Student: The target is a putative partitioning-associated protein from Gammaproteobacteria: MITDIDSIGIVTPVAFKEMLATGNVESASIQVSEKGLIIVLQLGASTRILGRSRGGARCFHSVDGAASVLLQHGIYQFNVDVEGWLPRTLTRNKGRSLLGKASDDL

The starting antibody Fv, with heavy (HC) and light (LC) chains each numbered sequentially, is: VH: QVQLQQSGAELSKPGASVKMSCKASGYTFIDYSMHWIKQRPGQGLEWIGYILLAVDYIEYNQNFKDKATLTADKSSSTAYMELSSLTSEDSAVYYCARGGDSLAYWGQGTTLTVSS VL: DIQLTQSPSSLAVSAGDNVTMSCKSSQSVFNPRQRKNLFAWYQQKPGQSPKLLIYWASTRASGVPDRFTGSGSGTDFTLTISRVQVEDLAIYYCHQQHKGNTFGGGTKLEIK

Tutor: All structures and binding effects here are computational predictions, not experimental measurements.

Student: What happens with HC E59H and G100R?

Tutor: Predicted affinity decreases sharply, and the mutant has no reliable pose. In the start, HC E59 makes no steady contact, while the HC G100 backbone hydrogen-bonds to E18 on a target helix. Arginine may crowd that close approach, though the two mutations aren't separated.

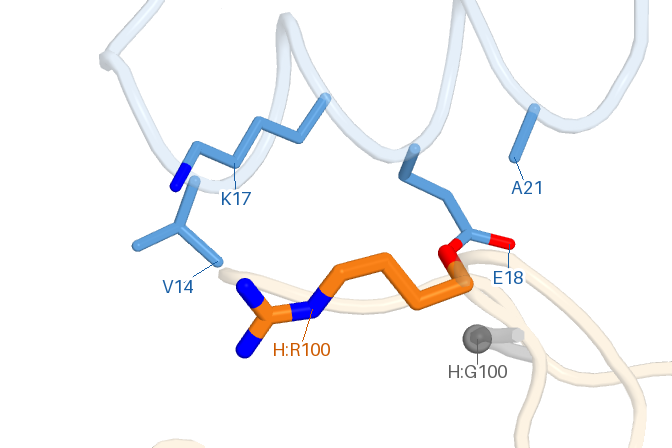
HC G100R is shown near target V14, K17, E18 and A21, with the old residue gray, the new one orange and the target blue. Throughout, dashed lines are the polar contacts of just the one model drawn; the text follows the consensus of the predictions, so the two can differ.

Student: What about HC D31M with L52F?

Tutor: That pair is expected to hurt badly relative to the start. HC D31 hydrogen-bonds to target T12 and touches V14, while HC L52 rests against target E18 and M19. Methionine is a poor hydrogen-bond partner and phenylalanine may be too bulky, but there is no trustworthy pose to confirm either idea.

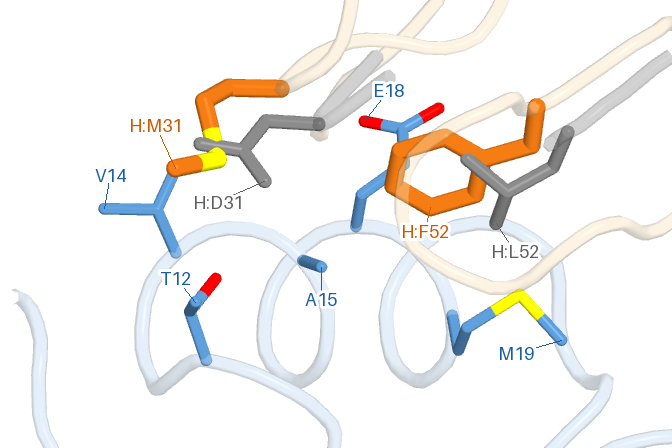
HC L52F and D31M appear beside target T12, V14, E18 and M19.

Student: And HC V55I and Y57H with LC H98V?

Tutor: These are expected to help greatly, and this mutant becomes the incumbent, the best design so far. HC I55 keeps valine's contacts with target M19 and L43 and adds S46, so its extra carbon may fill that largely hydrophobic patch better. HC H57 only grazes target N24, where tyrosine packed, and LC R33 loses target L20. LC 98 has no steady contact before or after. No single mutation can take the credit.

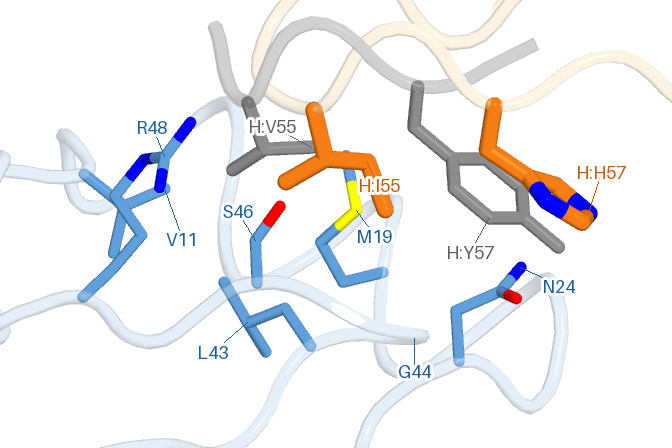
HC V55I and Y57H are shown with target M19, N24, L43 and S46.

Student: Starting from that incumbent, what do HC I55V and G100S with LC R35G and Q97P do?

Tutor: Predicted affinity decreases greatly. HC S100 loses the backbone hydrogen bond to target E18, LC G35 gives up a faint touch on target Y76, and LC P97 brushes target T22 instead of A21. HC V55 still meets target M19 and L43. New interactions, including a salt bridge from HC D56 to target R48, evidently don't compensate.

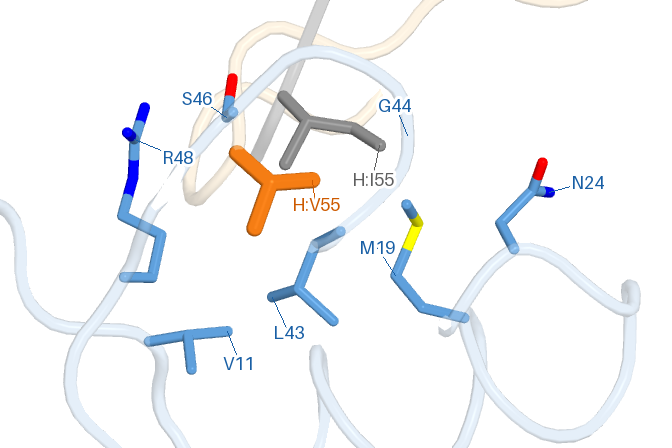
HC I55V is drawn among target V11, M19, L43, S46 and R48.

Student: And HC Y32A with Y50W?

Tutor: They are expected to hurt a great deal. Alanine at HC 32 cannot reach target V14 as the ring did, and HC W50 lies against target M19 instead of T22. HC I55 also loses target L43 and S46, suggesting that the changes in size disturb neighboring packing.

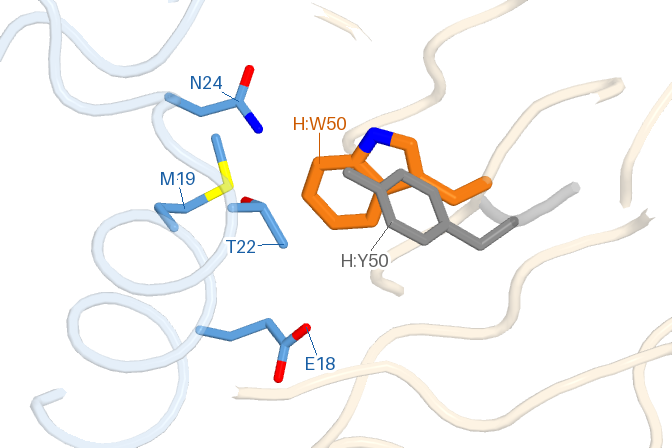
HC Y50W is shown with target E18, M19, T22 and N24.

Student: Suppose those two come with HC D31Y and L52I?

Tutor: Predicted affinity again decreases steeply, with no dependable pose. In the incumbent, these four positions touch target T12, V14, E18, M19, T22 and N24. Reshaping so much of the surface along the helix plausibly spoils the fit.

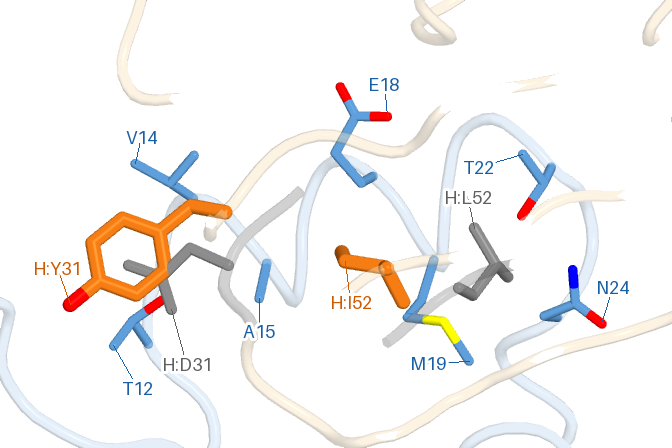
HC D31Y and L52I appear near target T12, V14, E18, M19 and T22.

Student: How do HC I55V and G100S fare with LC R35K?

Tutor: The combination is expected to hurt. Yet HC V55 keeps isoleucine's partners and adds target R48, HC S100 retains the bond to target E18, and LC K35 gains a hydrogen bond and packing with target Y76. The contacts don't explain the loss.

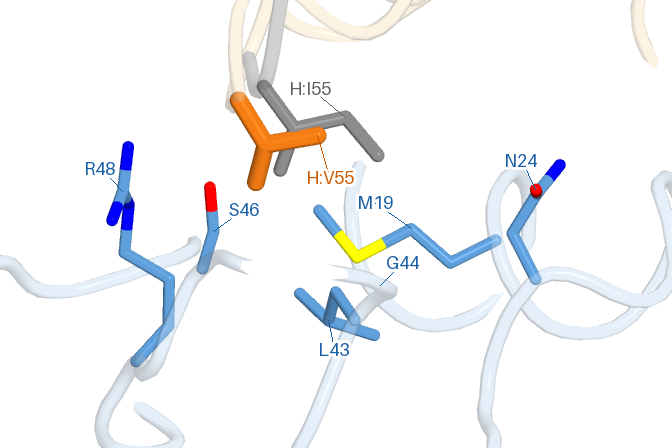
HC I55V is shown beside target M19, L43, S46 and R48.

Student: What of HC Y32A, L52F and I55V with LC N31K?

Tutor: There is a large decrease in predicted affinity. HC A32 loses target V14, and HC V55 keeps only target M19. HC F52 gains target A15 but gives up T22 and N24, while LC K31 meets target G23 instead of skimming L20 and A21. Thinner hydrophobic packing is a plausible cause.

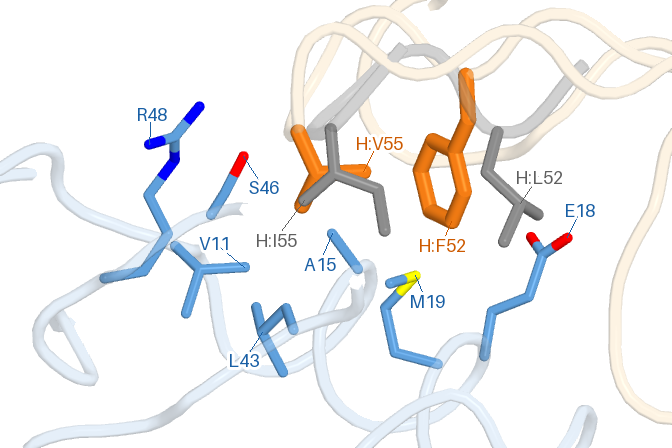
HC I55V and L52F are drawn with target A15, E18, M19 and L43.

Student: How about HC D31I, Y32H and H57Q?

Tutor: These are expected to hurt severely, and the mutant cannot be placed with confidence. Isoleucine lacks the polar side chain of HC D31, which bonds to target T12, and histidine offers target V14 a smaller, more polar ring. HC H57 has little direct contact to lose, so suspicion falls on the first two.

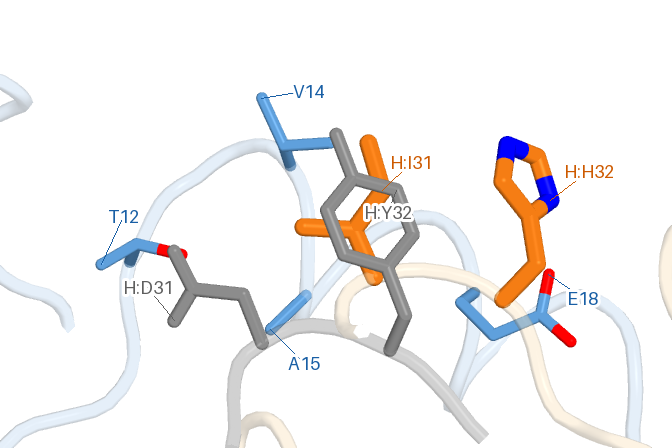
HC D31I and Y32H appear with target T12, V14, A15 and E18.

Student: And HC I55V and G100S alone?

Tutor: Predicted affinity decreases, although the hydrophobic contacts and the bond to target E18 survive, leaving the cause unclear. The result resembles the version with LC R35K, so that lysine seems to matter little. The version with LC R35G and Q97P fares worse, implicating one or both of those.

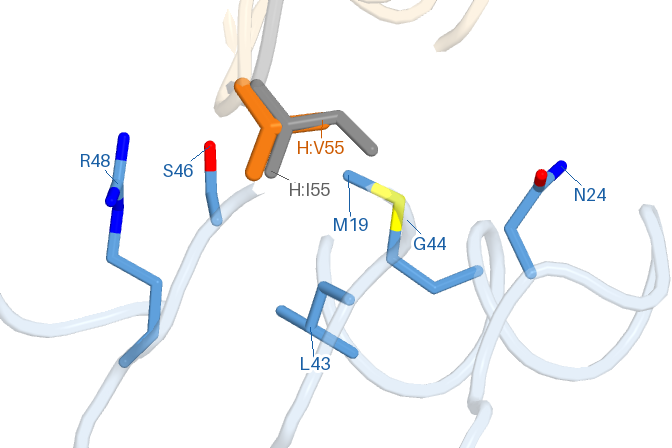
HC I55V is pictured near target M19, L43, S46 and R48.

Student: What is the effect of HC D31G, Y32V and I55F?

Tutor: The trio is expected to hurt greatly, and no reliable pose results. Glycine removes the side chain that bonds to target T12, and valine takes away the ring lying against target V14. Phenylalanine may be too large for the spot where HC I55 meets target M19, L43 and S46. Any of the three could contribute.

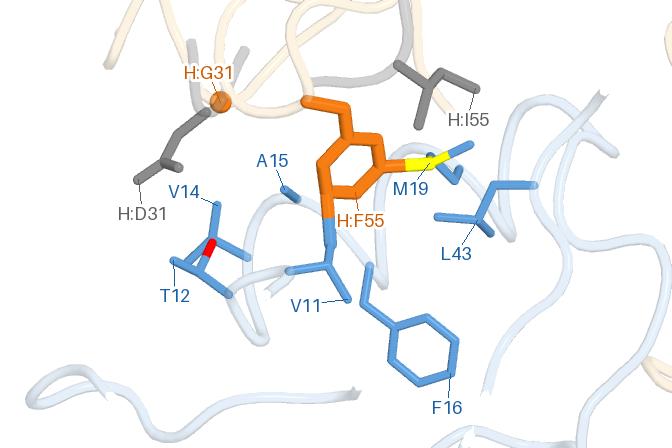
HC I55F and D31G are drawn near target T12, V14, M19 and L43.

Student: What does HC A104E with LC Q97S do?

Tutor: Predicted affinity increases, making this the new incumbent. HC 104 has no steady target contact in either form, LC 97 still just brushes target A21, and HC L52 loses target N24. The contacts don't account for the gain, though an indirect effect on loop shape is possible.

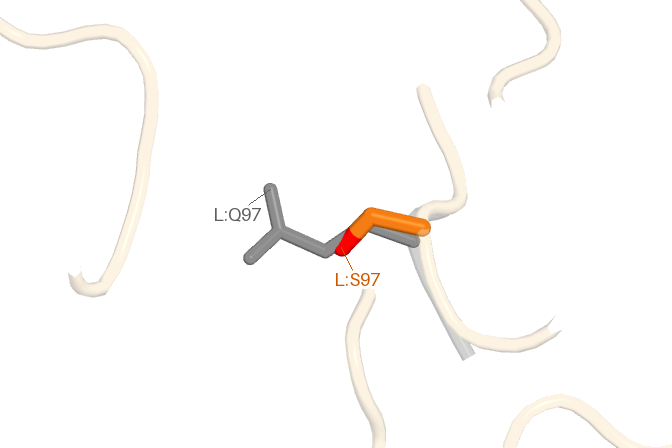
LC Q97S is shown with no target residue close enough to draw.

Student: From there, what about HC D101L and LC R33L?

Tutor: They are expected to hurt considerably. HC L101 loses aspartate's salt bridge to target K17 and finds no steady replacement. LC L33 trades a hydrogen bond to the target V25 backbone for packing against V25, E26 and S27 and a backbone bond with Y76. The pose shifts, and HC D31 and Y32 lose target T12 and V14 respectively, so the light chain's gains may come at the heavy chain's expense.

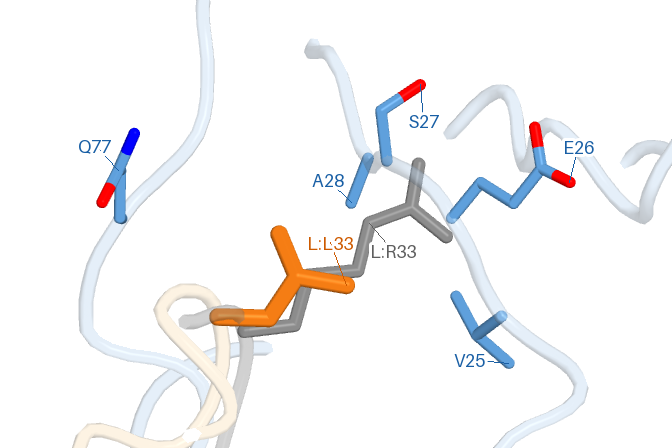
LC R33L is shown near target V25, E26 and S27, with the earlier binder laid onto the mutant's pose.

Student: And HC Y50E, I55F and G100N with LC L38F?

Tutor: Predicted affinity decreases sharply, and no convincing pose emerges. The mutations remove the ring resting on target T22 and add bulk against target M19, L43, E18 and A21. Lost packing or crowding could be responsible, but the individual effects are unresolved.

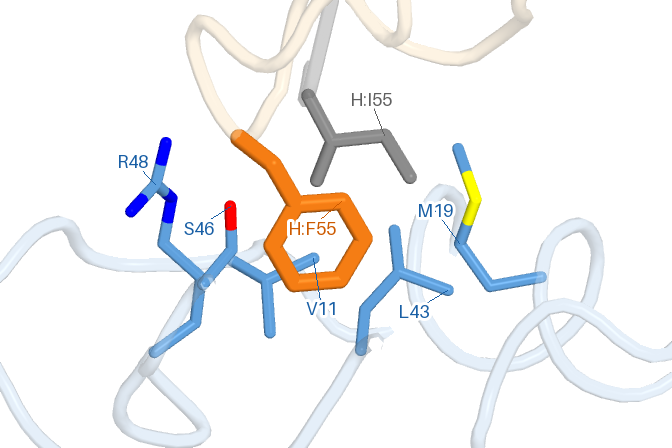
HC I55F appears among target V11, M19, L43, S46 and R48.

Student: What comes of HC L52H, I55E and G100N with LC Q34E?

Tutor: This set is expected to hurt greatly, and its pose is also uncertain. Two hydrophobic residues covering target M19 become polar or charged, which probably suits it poorly. The HC glycine bonded to target E18 is replaced too, and LC 34 brings a charge to its contact with target A21.

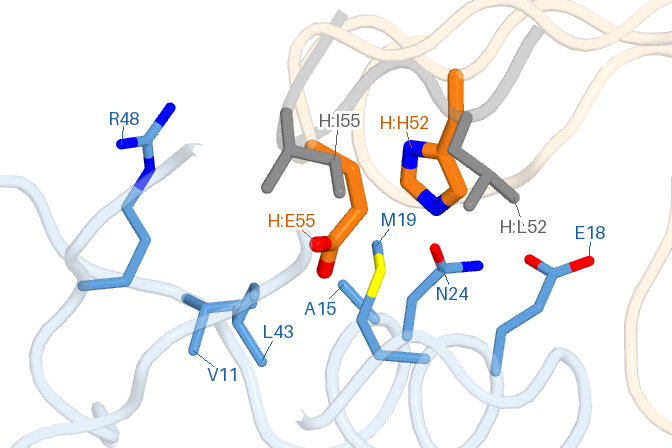
HC I55E and L52H are laid onto the incumbent's pose, near target E18, M19, L43 and R48.

Student: How about HC D101W and S102G with LC R33Q and L38F?

Tutor: These are expected to help, and the mutant becomes the incumbent. HC W101 gives up the salt bridge to target K17 but lies against L20 and A21, so its broad ring may reach hydrophobic surface that leucine missed. LC Q33 keeps the hydrogen bond to the target V25 backbone, LC F38 still touches target A21, and HC 102 remains without steady contact. HC Y50 also gains a bond to target N24. The credit belongs to the four together.

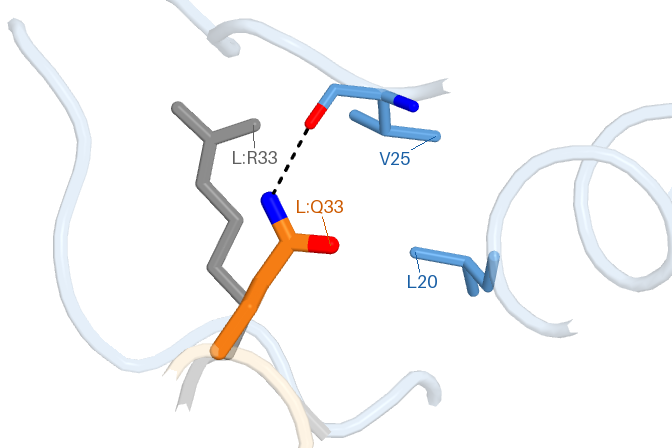
LC R33Q is shown near target L20 and V25, with the earlier binder laid onto the mutant's pose.

Student: What about HC D31L and S33L with LC Q33L and R35Y?

Tutor: Predicted affinity decreases greatly. The leucines still pack against the target, but side-chain hydrogen bonds vanish: HC 31 to target T12, HC 33 to target E18, and LC 33 to target V25. HC G100 loses its bond to target E18 as well, while LC Y35 stays against target Y76. Added hydrophobic contact seems a poor substitute for these polar links.

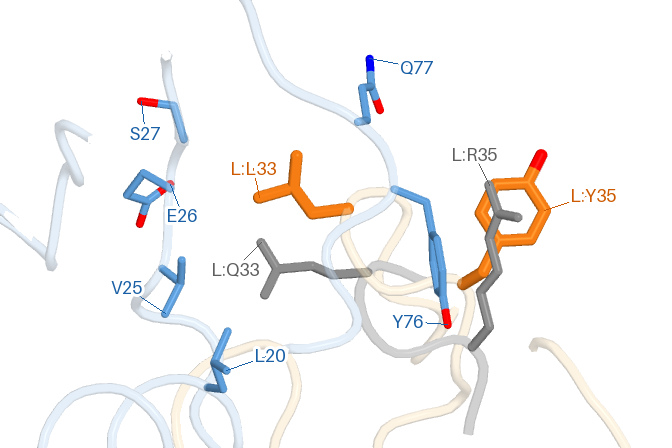
LC Q33L and R35Y appear with target V25, S27, Y76 and Q77.

Student: Which design is best overall?

Tutor: It carries HC V55I, Y57H, D101W, S102G and A104E with LC R33Q, L38F, Q97S and H98V. Its predicted affinity is far above the start's, and its interface is modelled with confidence: VH: QVQLQQSGAELSKPGASVKMSCKASGYTFIDYSMHWIKQRPGQGLEWIGYILLAIDHIEYNQNFKDKATLTADKSSSTAYMELSSLTSEDSAVYYCARGGWGLEYWGQGTTLTVSS VL: DIQLTQSPSSLAVSAGDNVTMSCKSSQSVFNPQQRKNFFAWYQQKPGQSPKLLIYWASTRASGVPDRFTGSGSGTDFTLTISRVQVEDLAIYYCHQSVKGNTFGGGTKLEIK

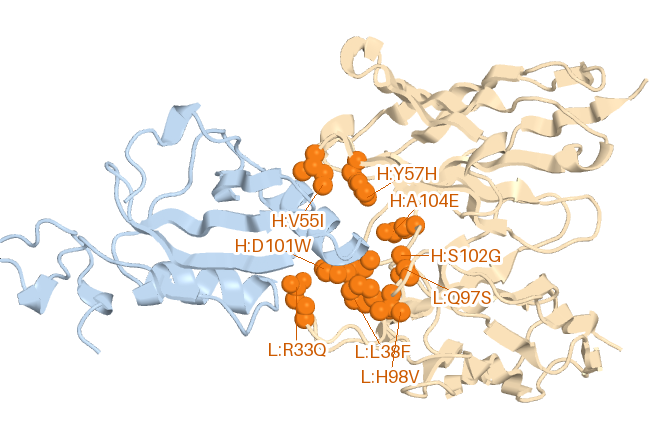
The whole final complex shows the target in pale blue and the binder in pale orange, with side chains that differ from the start as orange spheres.

Student: So what does this target want from a binder?

Tutor: The predictions favor hydrophobic packing along its helix, held in register by hydrogen bonds. Aliphatic HC L52 and I55 cover target M19, with the isoleucine reaching L43. Aromatic HC Y32 and Y50 meet target V14 and T22, while HC W101 and LC F38 cover the patch at target L20 and A21. LC R35 supplies a long side chain against target Y76.

The favored polar links join HC D31 to target T12, small HC S33 and G100 to target E18, and LC Q33 and Q34 to the target backbone at V25 and H73. Since the mutations come in groups, individual preferences remain inferences. Still, the predictions argue against enlarging HC G100, shrinking HC Y32, putting rings at HC 52 or 55 or a charge at HC 55, and trading the hydrogen bonds at HC 31, HC 33 and LC 33 for hydrophobic bulk.